The target is a head-tail adaptor protein from Psychrobacter, possibly a single domain of it. Proteins of this family help connect the head of a phage to its tail.

Target sequence: MVKISRGKLNTPIGILRATTTQDDYGAVISTFAQVSQTFCEWLPLSANAVIQAHTEGMTITAKLHVDLQTDINQTDQIKNLNDGQIYELITVMPVPTDNKKIIICKVSHV

The site is a mostly greasy surface with a polar rim. Strand residues I90, T91, V92, M93, P94 and V95 run through it, with M58, I60, I102 and I104 nearby. K63 and K100 supply positive charge, P96, T97 and D98 form one edge, and A49, Q52, A53 and E56 lie on a helix at another.

The binder is a three-helix minibinder of 92 residues.

Starting binder sequence: HSLEESVERIKQVLKQVIAIFFEDQKESGNLNERNVKEFRRTIDQLIERLVEKELRRRGGEGDEESYREILREARRVIEEGVREIMRRYHHQ

The two are predicted to dock like this:
């Protein structure tokens, strides 16, 4: 059972990681593929943080908590497996004293 | 485009990240020196990534004066933000 003390690790996410290859002309091609799946706590941003993002042209749309041991890189992306929405990471912040990582991300526009 | 626009974009991202971190740590009861130290390390890496992205947007890594200016301003924002976090930590 995935257990959480104050919230629930109830949101399944895919961790997407870039793989680089070269085409026939030697150009580097980067593609994202899901390398793992885990659970996170999906948390609302405060109204102040949301308003700040909109007025400054930046759309930070989610804050997540995951276990500290989660294998995630600053350059990965996240897919919310409940709705398929993909998010680009702004940053991943370890919080060792609470055995977690905070992920700040924004919706990936298609 | 302009160096000033790049600096402002980076500053706004950093300010938002600082605010989110502070609120999260305050709400979780985890605002302490160890976690702030880890945050500083994370933010330094973020600054490097943001600066590299802006340099690519401006057409190359060879513009060392622009790189140094962006870095200087980004670090100033972090020092001010961390100072404010630590001030509020003592008023928990």
């Amino acid at each position: 059972m995935v257990k959480i003390s104050r919230g629930k690790l109830n949101t399944p996410i895919g961790i997407l990681r870039a793989t680089t290859t070269q085409d026939d002309y030697g150009a580097v091609i980067s593609t994202f593929a899901q390398v793992s799946q885990t659970f996170c706590e999906w948390l609302p941003l405060s109204a102040n943080a949301v308003i700040q993002a909109h007025t400054e042209g930046m759309t930070i749309t989610a804050k997540l908590h995951v276990d500290l041991q989660t294998d995630i890189n600053q350059t990965d992306q996240i897919k919310n497996l409940n709705d398929g929405q993909i998010y680009e990471l702004i940053t991943v912040m370890p919080v060792p004293t609470d055995n977690k990582k905070i992920i700040i991300c924004k919706v990936s526009h298609v | 485009h302009s160096l000033e626009e790049s600096v402002e974009r980076i500053k706004q991202v950093l300010k938002q990240v600082i605010a989110i971190f502070f609120e999260d740590q305050k709400e979780s009861g985890n605002l302490n020196e160890r976690n702030v130290k880890e945050f500083r390390r994370t933010i330094d890496q973020l600054i490097e990534r943001l600066v590299e992205k802006e340099l690519r947007r401006r057409g190359g890594e060879g513009d060392e004066e622009s790189y140094r200016e962006i870095l200087r301003e980004a670090r100033r924002v972090i020092e001010e933000g961390v100072r404010e976090i630590m001030r509020r930590y003592h008023h928990q």

Helices 1 and 2 make its contacts. In helix 1, I20 sits among L45, A49, I60 and I104, F21 covers M93, and D24 forms salt bridges with K63 and K100. In helix 2, F39 and T42 also rest on M93, L46 reaches I90 and T91, and N35 hydrogen-bonds to T97. Helix 3 stays away from the target.

Nobody has made or tested any of these binders; the structures and the binding effects are all computed. Each mutant is compared with the parent sequence, the best design so far. A mutant predicted to bind better becomes the new parent; otherwise the parent stays.

## V17→P + E38→Y

Is the V17→P + E38→Y mutant predicted to be a poorer binder of the target than the parent sequence? Yes, a poorer one. V17, in helix 1, only grazes I90, T91, M93 and I104, and P17 settles against T91 and I104. In helix 2, Y38 stays on P96, as E38 did. The losses are elsewhere: V13 leaves M58, I20 leaves I60 and Q25 leaves V95. Proline fits poorly inside a helix, so it may be disturbing helix 1, though the pair cannot be separated. The parent is unchanged.

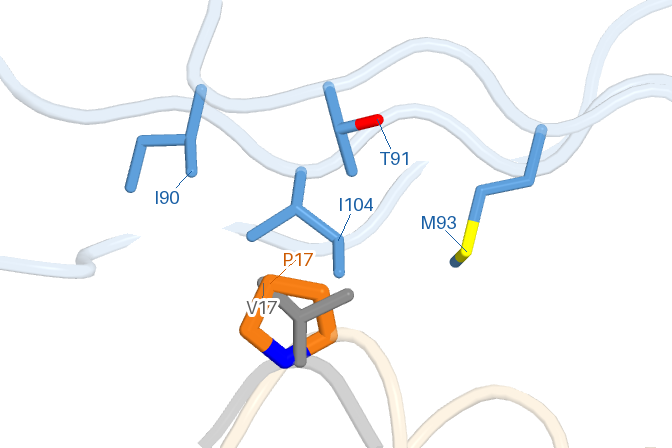
Close-up of V17→P, with the old side chain in gray, the new one in orange and target residues I90, T91, M93 and I104 in blue. Dashes in these pictures mark polar contacts in a single prediction; the description keeps to bonds found in a majority of the models.

## F21→Y + R34→Y

In terms of predicted binding, is the F21→Y + R34→Y mutant an improvement or a regression? Neither; it performs about on par with the parent sequence. F21 lies on M93 from helix 1, and Y21 does the same. At the start of helix 2, R34 rests on T97, while Y34 has only a slight contact there. The shared aromatic ring probably explains why position 21 keeps its place on M93. The parent stays as it was.

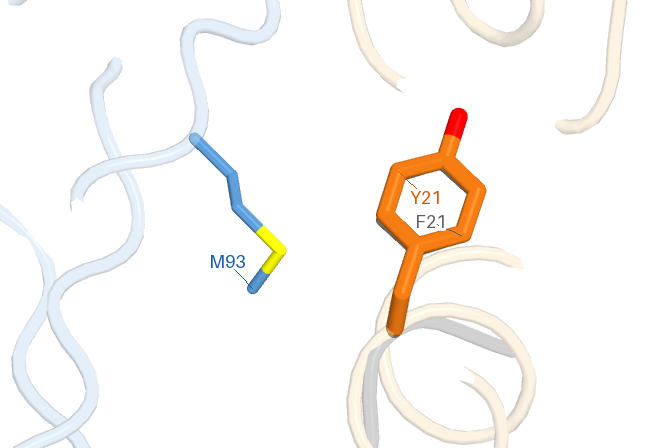
Close-up of F21→Y beside target residue M93.

## F21→M + E27→Q

Does F21→M + E27→Q compromise predicted binding relative to the parent sequence? No, it roughly matches it. M21 keeps M93 and adds I102 and I104, a greasy side chain among greasy neighbors. E27, also in helix 1, has no steady target contact, and neither does Q27. Around them, Q16 gains contact with Q52, but E23 loses its hydrogen bond to S46, Q25 leaves V95 and N30 no longer packs against D98. The gains and losses may offset each other. The parent is kept.

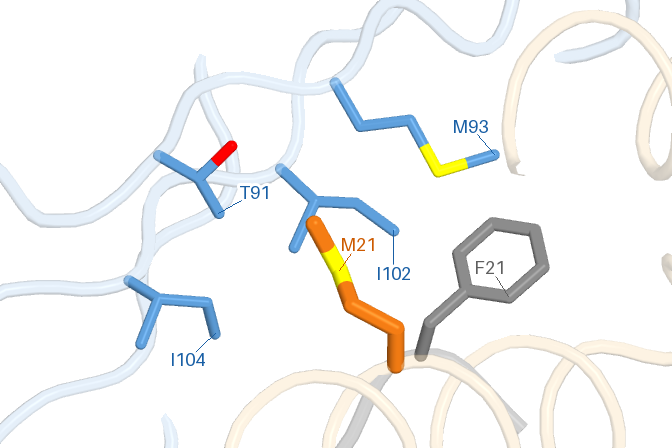
Close-up of F21→M near target residues T91, M93, I102 and I104.

## Q12→E

Is the Q12→E mutant a stronger or weaker binder than the parent sequence, by prediction? Neither; the two are about equal. Q12, early in helix 1, has no steady contact with the target. E12 comes only marginally close to Q52, H54 and T55, while E23 gives up its hydrogen bond to S46. Such faint new contacts probably add little. The parent sequence does not change.

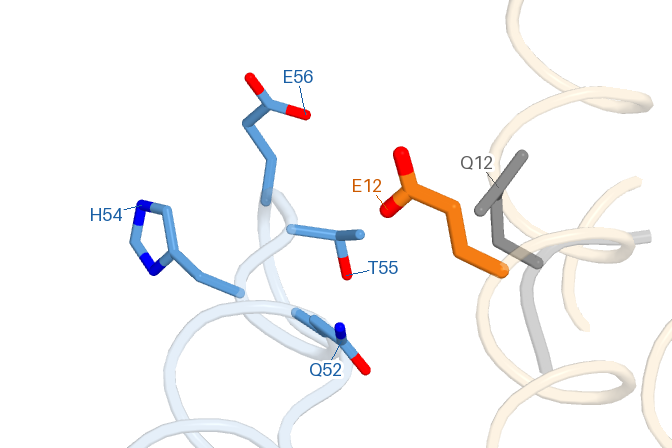
Close-up of Q12→E near target residues Q52, H54, T55 and E56.

## E38→R + R49→Q

Pick the right word for the predicted binding of the E38→R + R49→Q mutant: stronger or weaker? Weaker. In helix 2, R38 still lies against P96, as E38 does. R49 both packs against and hydrogen-bonds to Q74, and its side chain also hydrogen-bonds to the backbone of I90; Q49 keeps only the packing on Q74. Losing those hydrogen bonds may contribute, but contacts at Q25, N30 and N35 fade too, and the two mutations arrive together. The parent remains.

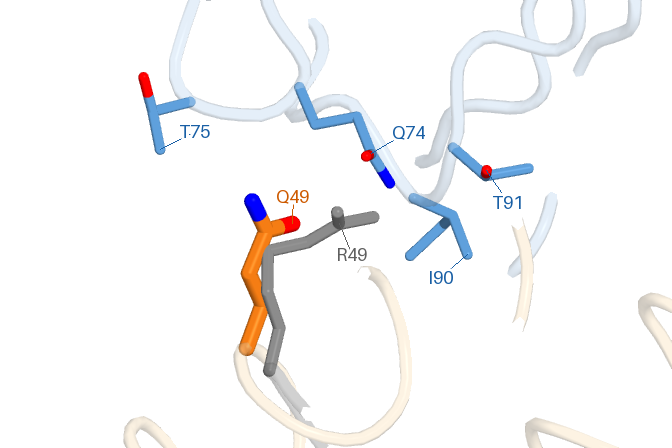
Close-up of R49→Q near target residues Q74, T75, I90 and T91.

## I20→W + N35→L

Is the I20→W + N35→L mutant expected to be a poorer binder of the target than the parent sequence? Yes, and by a large margin. I20 fills a greasy spot in helix 1 lined by L45, A49, I60 and I104, while N35 in helix 2 hydrogen-bonds to T97. For the mutant, the model gives no placement of W20 or L35 that can be trusted, so new contacts cannot be read. Tryptophan may simply be too large for the spot, but N35→L could be just as responsible. The parent stays.

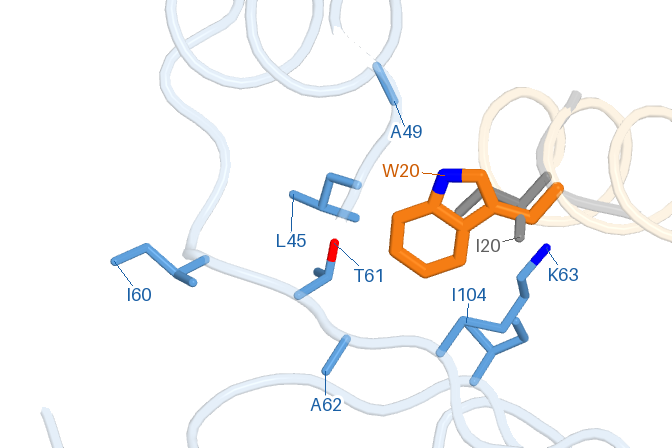
Close-up of I20→W near target residues L45, A49, I60, T61, A62, K63 and I104.

## Q12→S + A74→G

In terms of predicted binding, is the Q12→S + A74→G mutant an improvement or a regression? An improvement. Q12 has no steady target contact, whereas S12 sits against E56. A74, in helix 3, is away from the target, and so is G74. Q16 also gains packing on Q52, though E23 loses its hydrogen bond to S46. A small polar side chain plausibly suits the spot beside E56, but nothing here separates the two mutations. Both are carried forward, so the parent sequence now has S12 and G74.

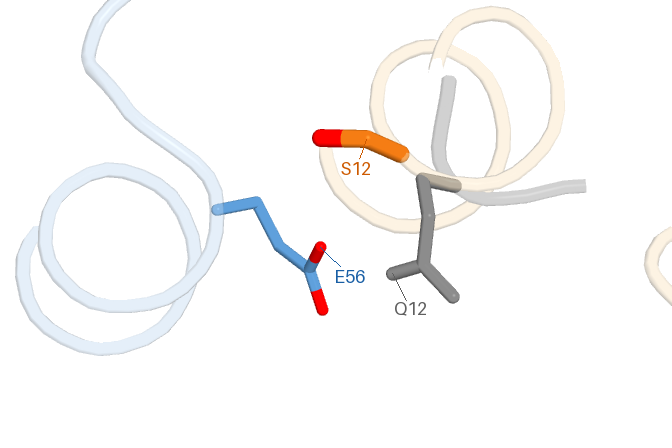
Close-up of Q12→S beside target residue E56.

## K15→R

Does K15→R compromise predicted binding relative to the new parent sequence? No, it about matches it. K15, in helix 1, has a marginal contact with Q52; R15 has equally light ones with Q52 and E56. I20 loses its packing on A49. Both side chains are long and positively charged, which likely explains the small effect. The parent is unchanged.

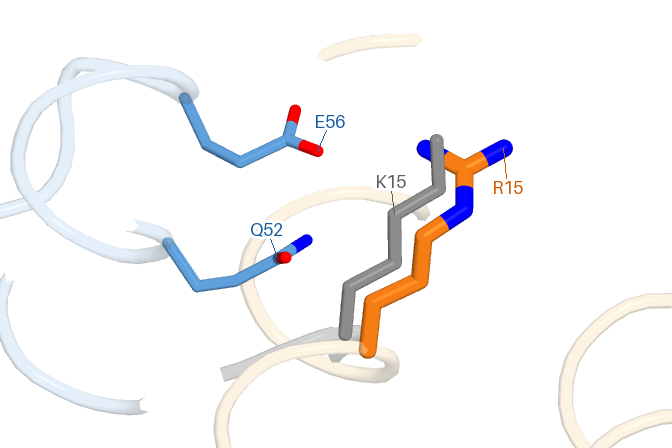
Close-up of K15→R near target residues Q52 and E56.

## S28→V + N35→S

Is the S28→V + N35→S mutant a stronger or weaker binder than the parent sequence, by prediction? Weaker. S28, near the end of helix 1, hydrogen-bonds to K100, and V28 manages only a light contact with D98. N35 hydrogen-bonds to T97 and packs on it, but the shorter S35 has no steady contact. Packing by Q16 on Q52 and by N30 on D98 also disappears. Lost polar contacts are a likely cause, though the share of each mutation is unknown. The parent stays.

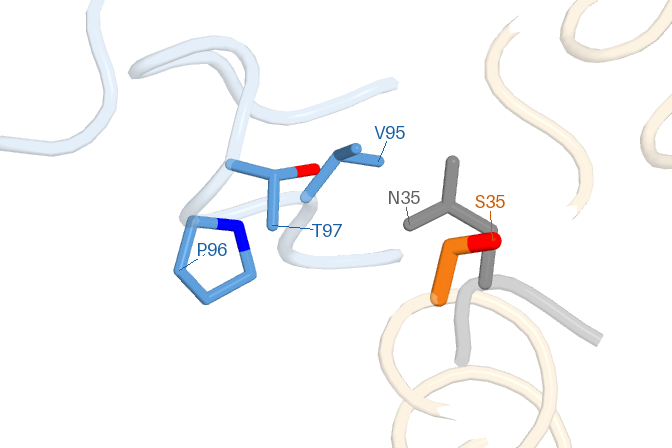
Close-up of N35→S near target residues V95, P96 and T97.

## N30→Y + R34→L

Pick the right word for the predicted binding of the N30→Y + R34→L mutant: stronger or weaker? Neither; about equal. N30, in the loop between helices 1 and 2, packs on D98 and hydrogen-bonds to it, while Y30 has no steady contact. R34 sits on T97, and L34 moves to P96. D24 loses its salt bridge with K63 and comes near D98, a like charge, yet S28 gains a hydrogen bond to D98 and V17 gains T91. These changes may roughly cancel. The parent is kept.

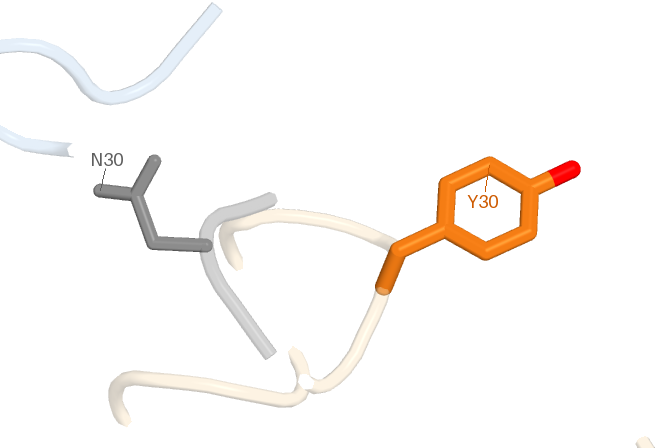
Close-up of N30→Y, with the old binder laid onto the new pose; no target residue is close enough to be drawn.

## S28→T + T42→W

Is the S28→T + T42→W mutant predicted to be a poorer binder of the target than the parent sequence? Yes, far poorer. T28 replaces S28's hydrogen bond to K100 with slight contacts to H65 and K100. In helix 2, T42 rests on M93, and W42 spreads over T91, M93 and P94. Meanwhile N35 loses its packing on T97. More contact at position 42 does not rescue the mutant; the bulk of tryptophan may push its surroundings out of place, but S28→T could matter too. The parent remains.

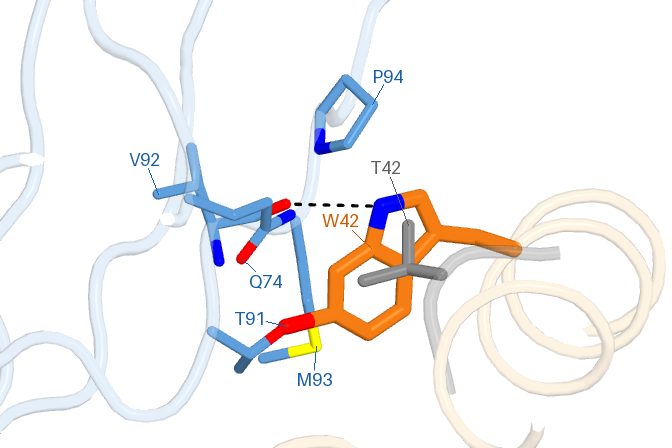
Close-up of T42→W near target residues Q74, T91, V92, M93 and P94.

## I20→F + N35→L

In terms of predicted binding, is the I20→F + N35→L mutant an improvement or a regression? A regression, and a large one. F20 keeps L45, A49, I60 and I104 but drops the parent's contact with K63. L35 packs on V95, giving up N35's hydrogen bond and packing at T97. Q16 also leaves Q52, and L46 leaves T91. Trading a polar side chain for a greasy one at T97 is a plausible cost, but the share due to I20→F stays open. The parent does not change.

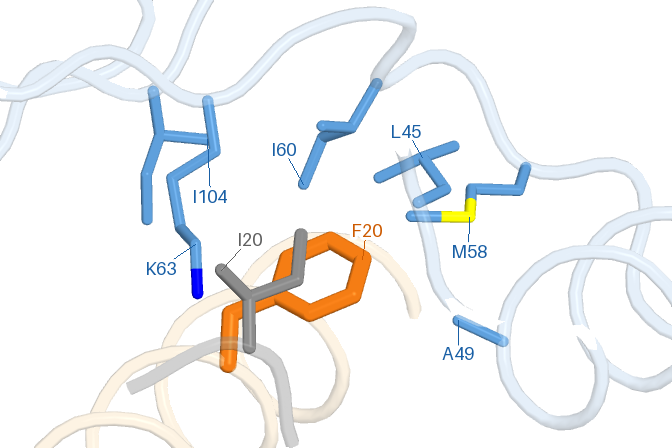
Close-up of I20→F near target residues L45, A49, M58, I60, K63 and I104.

## N30→S

Does N30→S compromise predicted binding relative to the parent sequence? No, it's an improvement. N30 both packs on D98 and hydrogen-bonds to it; S30 keeps the hydrogen bond without the packing. As the only mutation, it can take the credit. A smaller polar side chain may fit this loop more comfortably, though the contacts alone do not show why it does better. S30 joins S12 and G74 in the parent sequence.

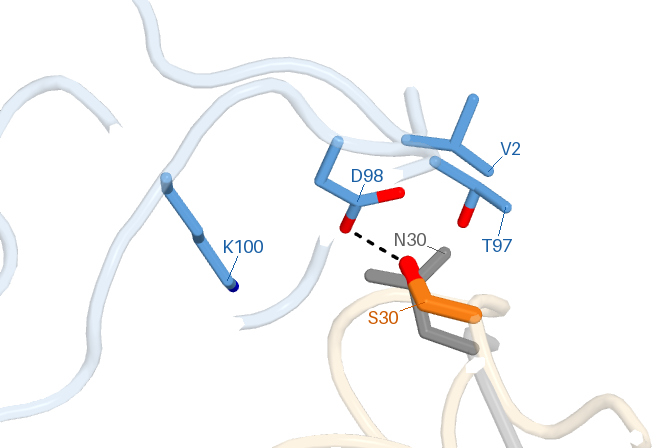
Close-up of N30→S near target residues V2, T97, D98 and K100.

## F21→W + E38→L

Is the F21→W + E38→L mutant a stronger or weaker binder than the parent sequence, by prediction? Neither, about on par with it. W21 remains on M93, as F21 was, and L38 remains on P96, as E38 was. V17 gains I104, while N35 loses its packing on T97. With both mutated positions keeping their main partners, a small effect is unsurprising. The parent stays.

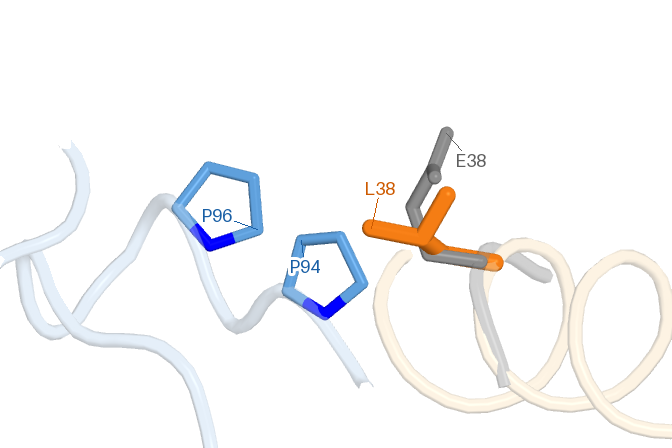
Close-up of E38→L near target residues P94 and P96.

## T42→D + G62→A

Pick the right word for the predicted binding of the T42→D + G62→A mutant: stronger or weaker? Neither; about equal. D42 still packs on M93, as T42 does. G62, in the loop between helices 2 and 3, has no steady target contact, nor does A62. V17 gains I104 and R49 gains a hydrogen bond to T91, while N35 and E38 lose their packing on T97 and P96. The small size of D42 probably lets it stay beside M93. The parent is unchanged.

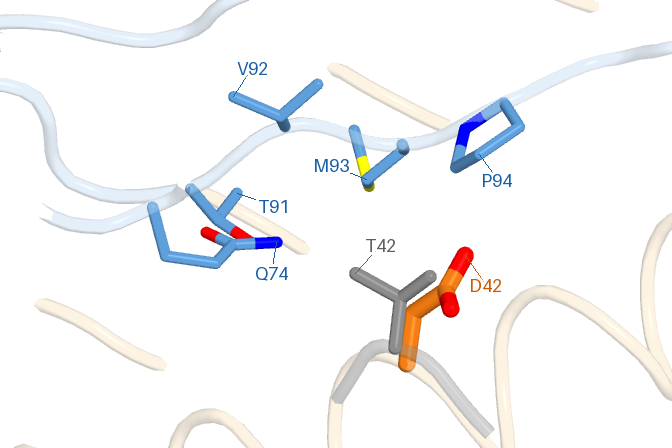
Close-up of T42→D near target residues Q74, T91, V92, M93 and P94.

## K15→R + T42→S

Is the K15→R + T42→S mutant expected to be a poorer binder of the target than the parent sequence? No, an equivalent one. S42 keeps the contact with M93. R15 has no steady contact, but K15 had only a slight one with Q52. D24 gains packing on K63. Serine and threonine are both small and polar, which probably keeps the change mild. The parent remains.

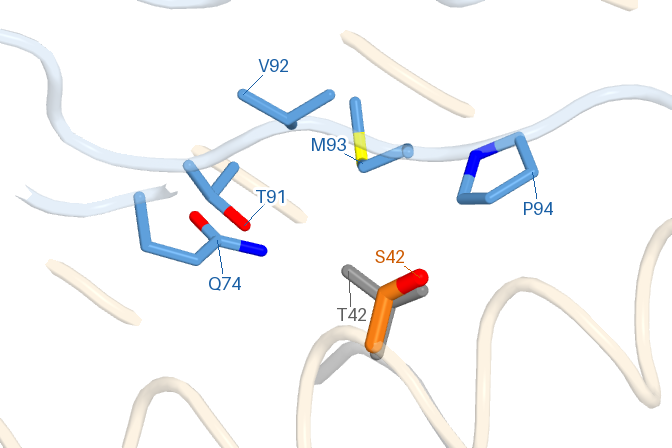
Close-up of T42→S near target residues Q74, T91, V92, M93 and P94.

## S30→I

In terms of predicted binding, is the S30→I mutant an improvement or a regression? A regression. S30 hydrogen-bonds to D98; I30 cannot do so through its side chain, and has no steady contact. D24 loses its salt bridge with K63 and ends up near the like-charged D98, while S28 switches its hydrogen bond from K100 to D98. V17's new contact with I104 does not make up for this. Greasy isoleucine seems a poor match for the acidic D98. The parent keeps S30.

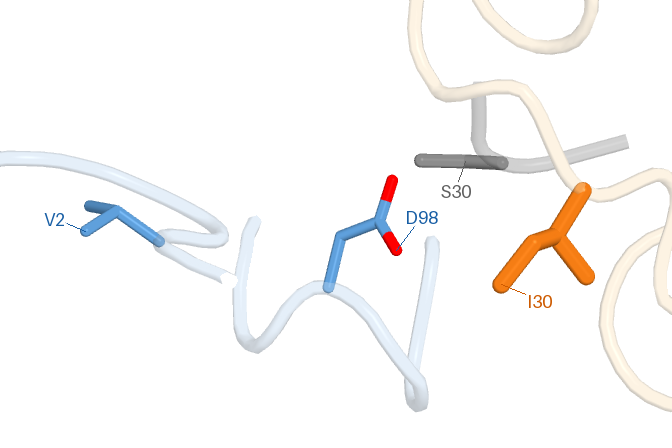
Close-up of S30→I near target residues V2 and D98.

## F21→W + Q25→V

Does F21→W + Q25→V compromise predicted binding relative to the parent sequence? No, it's an improvement. W21 stays on M93, as F21 was. One turn along helix 1, Q25 only brushes V95, K100 and I102, whereas V25 packs firmly on V95. V17 gains M93, S28's hydrogen bond moves from K100 to D98, and I20 loses L45. Matching greasy valine to V95 is a plausible benefit, but the two mutations are not tested apart. Both are carried forward.

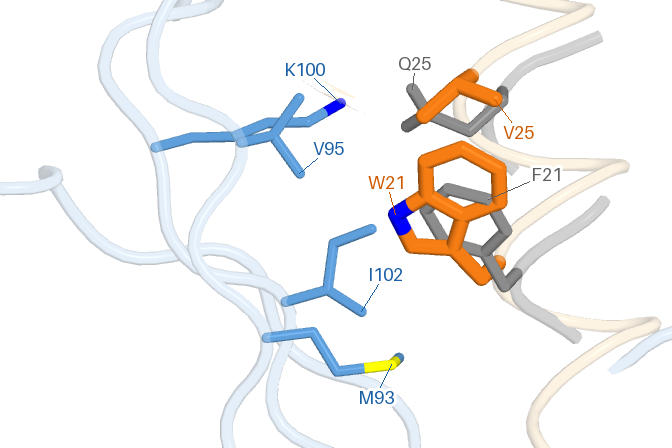
Close-up of F21→W and Q25→V near target residues M93, V95, K100 and I102.

## The final design

This last mutant is the overall best, predicted to bind far better than the starting design. It carries Q12→S, F21→W, Q25→V, N30→S and A74→G.

Final binder sequence: HSLEESVERIKSVLKQVIAIWFEDVKESGSLNERNVKEFRRTIDQLIERLVEKELRRRGGEGDEESYREILREGRRVIEEGVREIMRRYHHQ

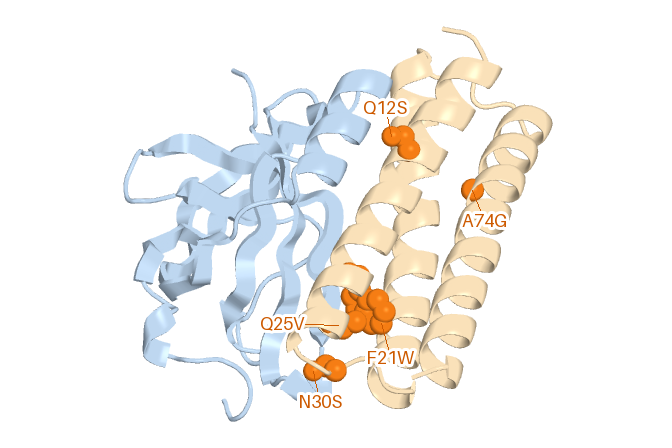
The whole final complex, with the target in pale blue, the binder in pale orange and the side chains that differ from the start as orange spheres.

## What this target wants from a binder

The predictions favor a greasy center. Position 21 accepts F, Y, M or W over the target's M93, and the W came with a gain only alongside Q25→V. Valine at 25, facing V95, is promising but unproven on its own. I20 is best left alone: both larger aromatic replacements come with large predicted losses, though each arrives with N35→L.

Around that center, polar side chains matter. At 30, facing D98, the predictions favor small, polar serine over asparagine and isoleucine. Keeping N35 by T97 and S28 near K100 and D98 looks wise, since every mutant that changes either is predicted to be worse, always in company. D24, which is never mutated, bridges K63 and K100 in the final model, so its surroundings deserve care.

Position 42, on M93, tolerates small T, S or D; tryptophan there comes with a large predicted loss, shared with S28→T. Serine at 12, near E56, is favored, with A74→G as its untested partner. Position 38 keeps touching P96 as Y, R or L, so contact there says little about the outcome.

What should a designer avoid? Proline within helix 1, bulk where the fit is already close, and greasy side chains facing D98 or T97. Above all, do not just count contacts: a mutation can add them and still be predicted to weaken binding.